# Side-chain swaps in a nanobody against the glutaredoxin-like protein C5orf63 homolog

Target, the glutaredoxin-like protein C5orf63 homolog: MLWFQGKSLQIAKSSFGLLRNLSASNRALPVLTLFTKAPCPLCDEAKEVLQPYKDRFILQEVDITLPENSTWYERYKFDIPVFHLNGQFLMMHRVNTSKLEKQLRKLEQQVLATN

Starting nanobody (VHH): EVQLLESGGGEVQPGGSLRLSCAASGFTLSEYIASWYRQAPGKQREWVSTINQEGDTNYAESVKGRFTISRDNAKNTLYLQMSSLRAEDTAVYYCAASWVPSGDIIDDPESFTTYWGQGTLVTVKP

All structures and binding effects described here are predicted by computation, not measured at the bench. Residues are numbered sequentially along each chain, not by an antibody scheme.

The starting binder's CDR3 lies across target helix residues T71, W72, R75 and Y76 and the stretch from H84 to F89. Its framework meets the target loop carrying F78 and D79, while CDR2 and its neighbours reach target H93, R94, N96 and K99. Each step makes one or more swaps in the template, meaning the best design so far.

## 1. Positions 103, 105 and 112

The swaps are G to D at position 103, I to D at position 105 and F to I at position 112, all in CDR3. The G103 backbone hydrogen-bonds to target Q88, I105 grazes target G87 and Q88, and F112 rests against target W72, Y76, H84 and F89.

Following these swaps, the target is predicted to be bound far worse than by the template. No reliable pose emerges. Two more carboxylates in an already acidic loop may disturb its shape, but the three effects cannot be separated.

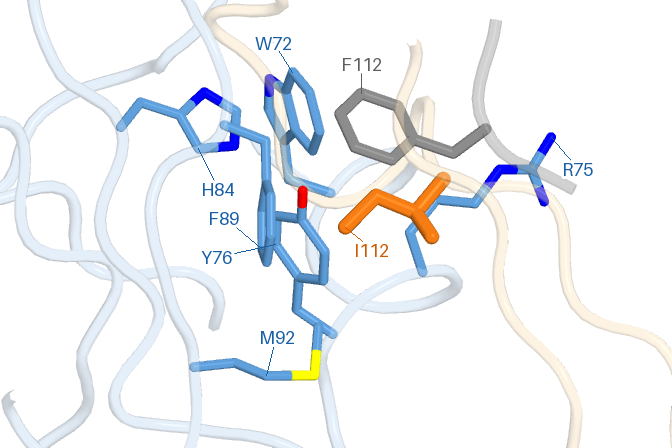
F to I at position 112, overlaid on the template's pose, with the old side chain gray, the new one orange and target W72, Y76, H84 and F89 blue. Each close-up shows one of several predicted models, with close polar atoms joined by dashes; the text counts only contacts that most of the models share.

## 2. Position 108

The swap is D to G at position 108, where the CDR3 aspartate only brushes target W72.

Modelled binding deteriorates, and the template stays. The variant cannot be placed with confidence, and so slight a contact does not explain the loss. Glycine may make the loop too flexible.

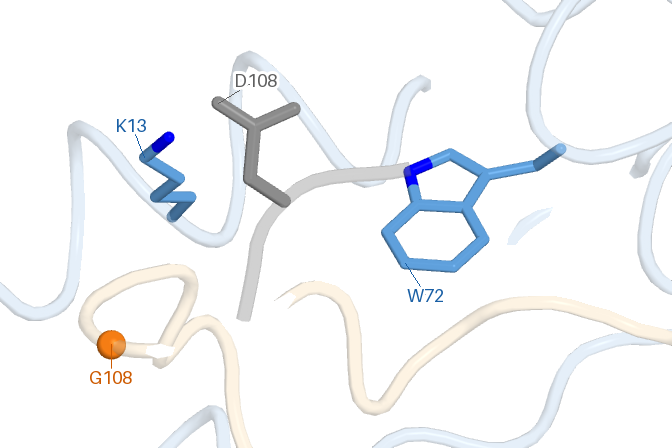
D to G at position 108, overlaid on the template's pose, with target K13 and W72.

## 3. Position 109

The swap is P to M at position 109. This CDR3 proline sits against target T71 and W72, and its backbone hydrogen-bonds to target R75.

The resulting binder is predicted to underperform the template, and its contacts are uncertain. Proline's ring restricts the backbone, which probably holds this turn against the target helix in a way methionine cannot.

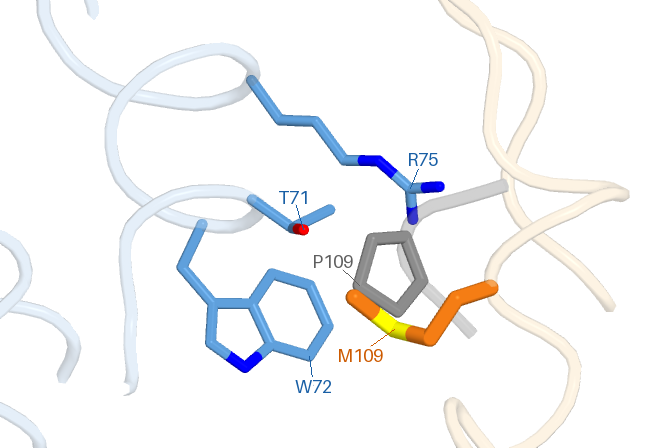
P to M at position 109, with target T71, W72 and R75.

## 4. Positions 58, 104 and 107

This step combines N to H at position 58, D to L at position 104 and D to G at position 107. In CDR2, N58 leans on target R94, and in CDR3, D104 skims target Q88. Binder D107 lies against target H84, G87 and Q88, hydrogen-bonding to H84 and to the target backbone from G87 to F89.

The binder shows a large computed loss in affinity relative to the template, with no dependable pose. Removing the well-connected side chain at 107 is a plausible cause, though it is not tested alone.

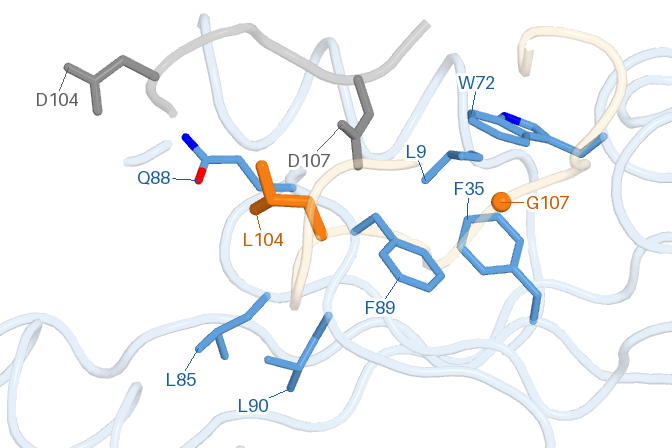
D to G at position 107 and D to L at position 104, overlaid on the template's pose, with target W72, Q88 and F89.

## 5. Position 107

The swap is D to V at position 107, replacing the aspartate that hydrogen-bonds to target H84 and the backbone of G87, Q88 and F89.

Following this swap, the target is expected to be bound far better, and the variant becomes the template. V107 nestles against target H84, Q88 and F89 and keeps the backbone-to-backbone bond with G87. Binder I33 and F112 gain contact with target M92, while binder G103 loses its bond to target Q88. Burying a carboxylate beside aromatic rings probably costs more in lost hydration than its hydrogen bonds repay, whereas valine fills a similar space without that cost.

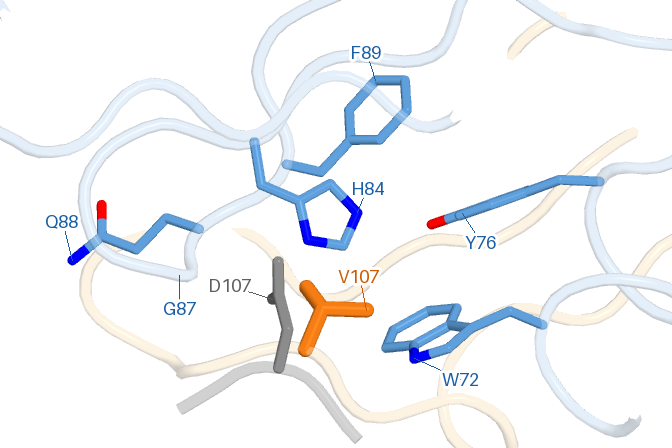
D to V at position 107, with target H84, G87, Q88 and F89.

## 6. Position 112

The swap is F to H at position 112. In the current template, F112 contacts target Y76, F89 and M92, and its backbone bonds to target R75.

Predicted binding deteriorates sharply, so the swap is dropped. There is no trustworthy pose, but histidine's polar ring likely suits this aromatic and methionine surface less well than a hydrocarbon side chain does.

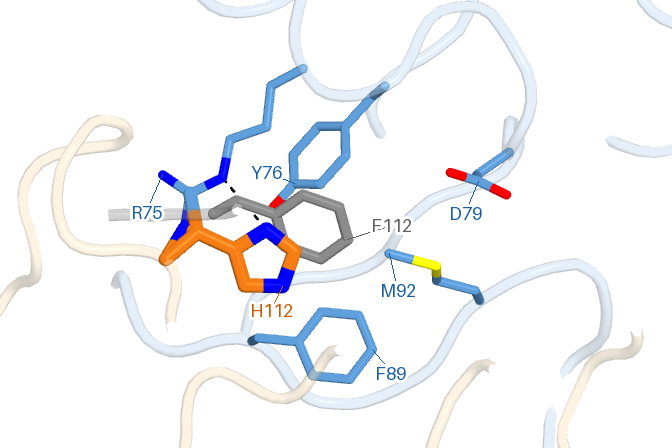
F to H at position 112, with target R75, Y76, F89 and M92.

## 7. Positions 59, 100 and 108

The swaps are Y to D at position 59, V to Y at position 100 and D to L at position 108. In CDR2, Y59 bonds through its backbone to target R94. In CDR3, V100 rests on target F89, and D108 lightly touches target W72.

This binder falls far short of the template in the prediction, and its placement is unresolved. Tyrosine may be too bulky beside target F89, although either other swap could be responsible.

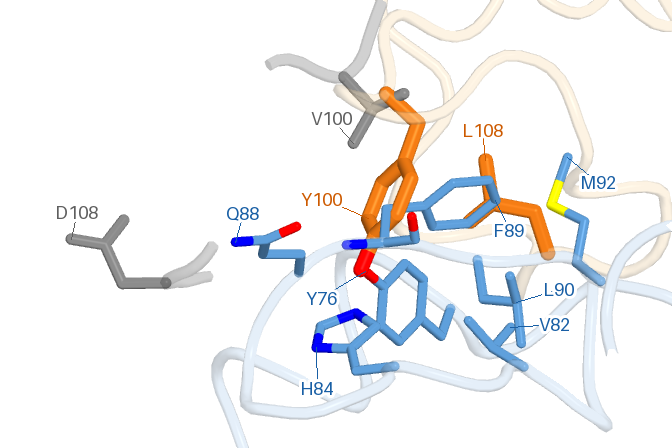
V to Y at position 100 and D to L at position 108, overlaid on the template's pose, with target Y76, H84, F89 and M92.

## 8. Positions 50, 58 and 110

This step makes T to L at position 50, N to Y at position 58 and E to Q at position 110. In CDR2, T50 touches and hydrogen-bonds to target H93, and N58 lies against target R94. In CDR3, E110 forms a salt bridge with target R75.

A large loss in affinity relative to the template is predicted, without a clear pose. Leucine lacks threonine's hydroxyl and glutamine lacks glutamate's charge, so two polar contacts may suffer at once.

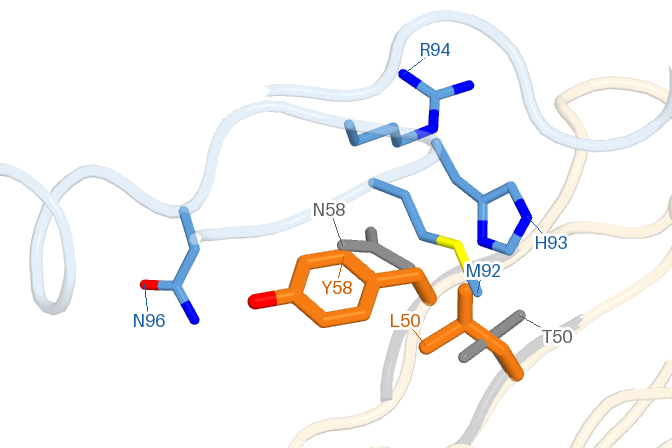
N to Y at position 58 and T to L at position 50, overlaid on the template's pose, with target M92, H93, R94 and N96.

## 9. Positions 50, 100 and 106

The swaps are T to W at position 50, V to T at position 100 and I to T at position 106. T50 bonds to target H93, V100 contacts target F89, and I106 in CDR3 covers target G87.

Following these swaps, the target is modelled as bound far worse than by the template. No pose is convincing. Tryptophan could crowd target H93, and the two threonines could weaken nonpolar packing.

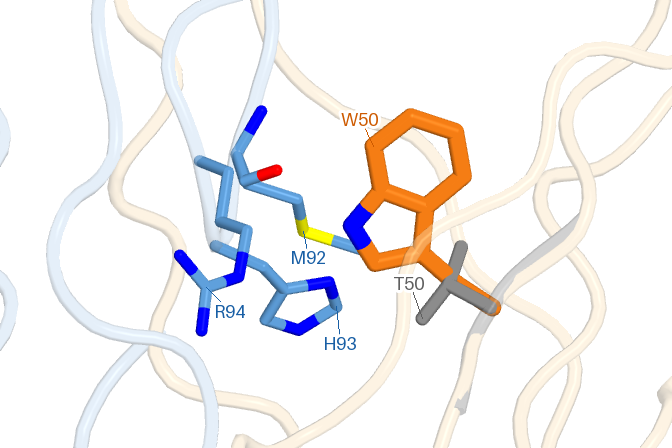
T to W at position 50, overlaid on the template's pose, with target M92, H93 and R94.

## 10. Positions 35, 104 and 110

This step combines S to D at position 35, D to G at position 104 and E to K at position 110. S35 in CDR1 just reaches target H93, the D104 backbone bonds to target Q88, and E110 pairs with target R75.

Computed binding deteriorates greatly, and the new contacts cannot be read reliably. Possible causes include a partly buried charge at 35, a looser CDR3 and repulsion between lysine and target R75.

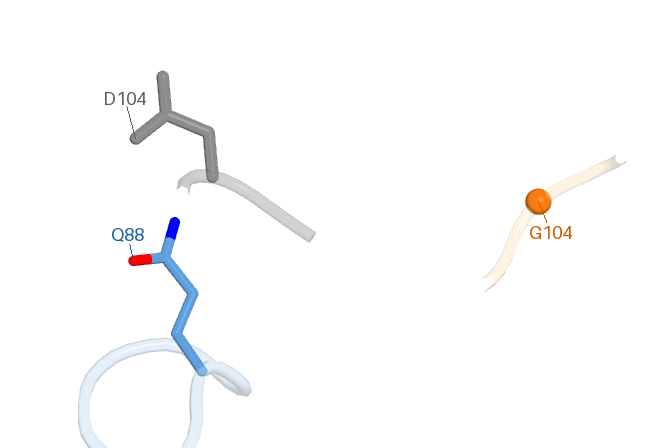
D to G at position 104, overlaid on the template's pose, with target Q88.

## 11. Positions 50, 106 and 107

The swaps are T to I at position 50, I to V at position 106 and V to I at position 107. T50 bonds to target H93, I106 lies on target G87, and V107 fits against target H84, Q88 and F89.

The binder is predicted to underperform the template by a wide margin, with no settled pose. The lost hydroxyl at 50 or the added bulk at 107 may matter. Each replacement of T50 so far fares badly, but always alongside other swaps.

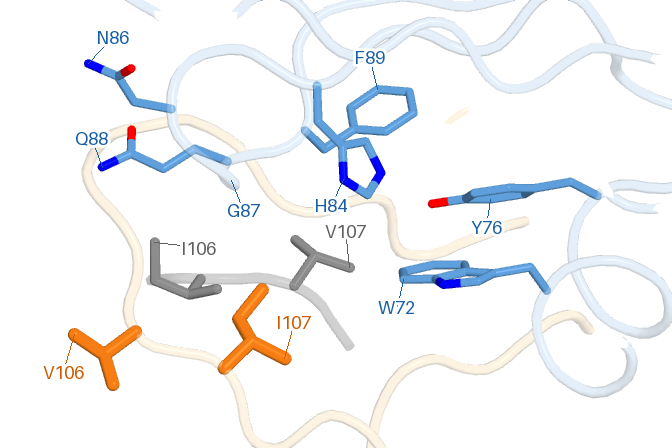
V to I at position 107 and I to V at position 106, overlaid on the template's pose, with target H84, G87, Q88 and F89.

## 12. Positions 104, 107 and 112

This step makes D to Q at position 104, V to L at position 107 and F to Y at position 112. The D104 backbone bonds to target Q88, V107 meets target H84, Q88 and F89, and F112 meets target Y76, F89 and M92.

Expected affinity drops far below the template's, and the pose is uncertain. Leucine may fit poorly in valine's space, or tyrosine may push a hydroxyl into nonpolar surroundings.

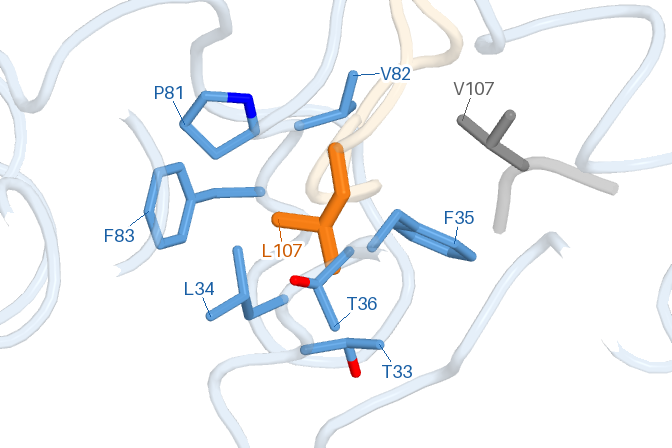
V to L at position 107, overlaid on the template's pose, with target F35, P81, V82 and F83.

## 13. Positions 58, 108 and 112

The swaps are N to S at position 58, D to T at position 108 and F to I at position 112. N58 leans on target R94, D108 grazes target W72, and F112 contacts target Y76, F89 and M92.

Following these swaps, the target is predicted to be bound better, and all three enter the template. S58 only brushes target H93, T108 still grazes target W72, and I112 presses against target R75 and Y76. Binder I33 loses contact with target M92, and binder E110 loses its salt bridge to target R75. These contacts do not explain the gain, and no single swap can be credited. Isoleucine at 112 also appears in step 1, so a poor combination need not rule out its members.

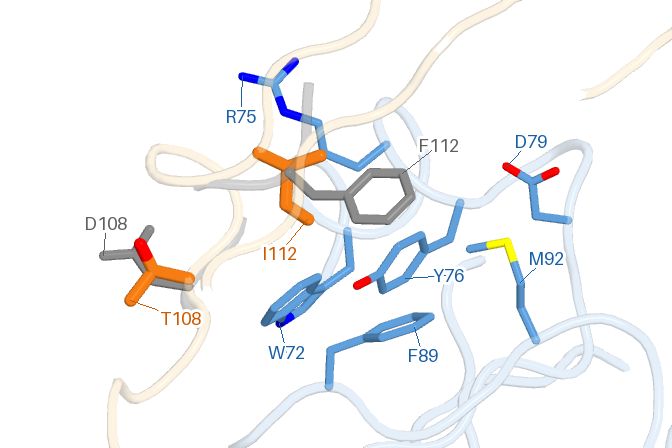
F to I at position 112 and D to T at position 108, with target W72, R75, Y76 and F89.

## 14. Positions 57, 98 and 105

This step combines T to L at position 57, S to M at position 98 and I to V at position 105. Neither T57 in CDR2 nor S98 in CDR3 touches the target consistently, and I105 skims target G87 and Q88.

Modelled binding improves, and this variant becomes the template. M98 now reaches target Y76 and M92, while L57 makes no lasting contact and V105 stays peripheral. Methionine's long, flexible side chain plausibly fills a nonpolar gap that serine leaves open, though the other swaps may contribute.

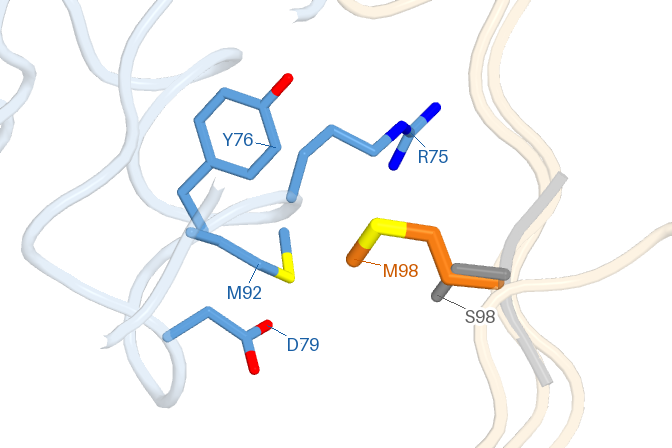
S to M at position 98, with target R75, Y76, D79 and M92.

## 15. Position 105

The swap is V to E at position 105, where valine has only glancing contact with target G87 and Q88.

The binder matches the template in the prediction, and valine is retained. E105 touches the same residues just as lightly, which suggests that this side chain faces mostly solvent.

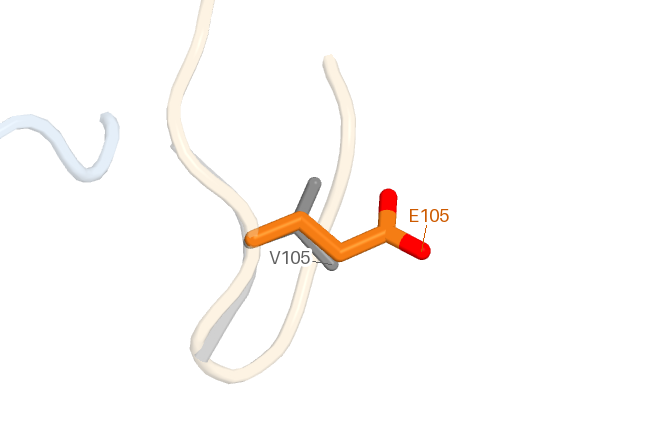
V to E at position 105, with no target residue near enough to be drawn.

## 16. Position 103

The swap is G to R at position 103, where glycine now scarcely meets target Q88.

Computed affinity is about level with that of the template, which is kept. R103 comes near the like charge of target K106, while binder D104 gains a backbone hydrogen bond to target Q88. The two effects may offset each other.

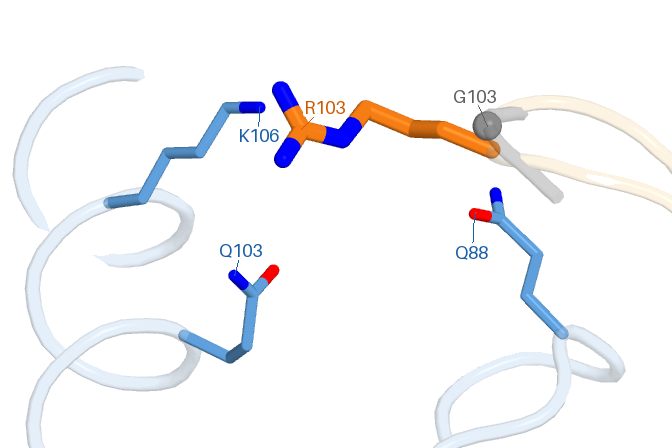
G to R at position 103, with target Q88, Q103 and K106.

## The best design and what the target wants

The design from step 14 ranks highest, with a confidently modelled interface and far better predicted binding than the start. It carries L57, S58, M98, V105, V107, T108 and I112.

Final sequence: EVQLLESGGGEVQPGGSLRLSCAASGFTLSEYIASWYRQAPGKQREWVSTINQEGDLSYAESVKGRFTISRDNAKNTLYLQMSSLRAEDTAVYYCAAMWVPSGDVIVTPESITTYWGQGTLVTVKP

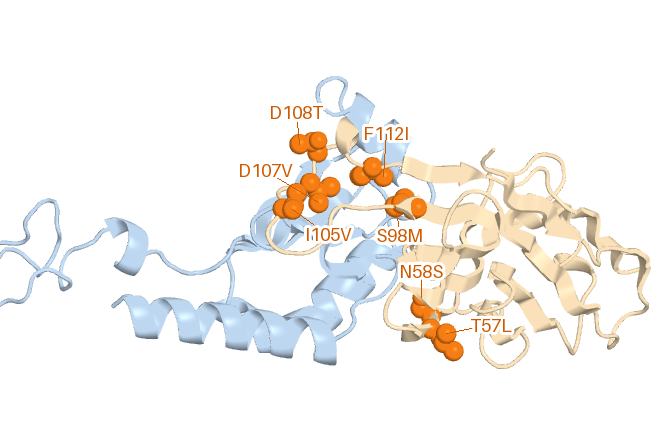
The whole final complex, with the target pale blue, the binder pale orange and the side chains that differ from the start as orange spheres.

The predictions favor a nonpolar CDR3 face over target W72, Y76, H84, F89 and M92. Single swaps give the clearest support to compact valine at binder position 107, proline at 109 and a hydrophobic residue at 112. Methionine at 98 appears to extend this face, alongside binder I33, V100 and I106.

Around that core, the favored design keeps Y37, R45 and W116 against target F78, hydrogen bonds from W47 and T50 to target H93, and salt bridges from E54 to target K99 and from E61 to target R94. None of these is tested alone. Binder positions 103 and 105 each tolerate the charged residue tried there singly.

The predictions disfavor aspartate at 107, glycine at 108, methionine at 109 and histidine at 112. Combined swaps also suggest, less firmly, avoiding larger nonpolar residues at 50, polar ones at 100 and anything bulkier than valine at 107.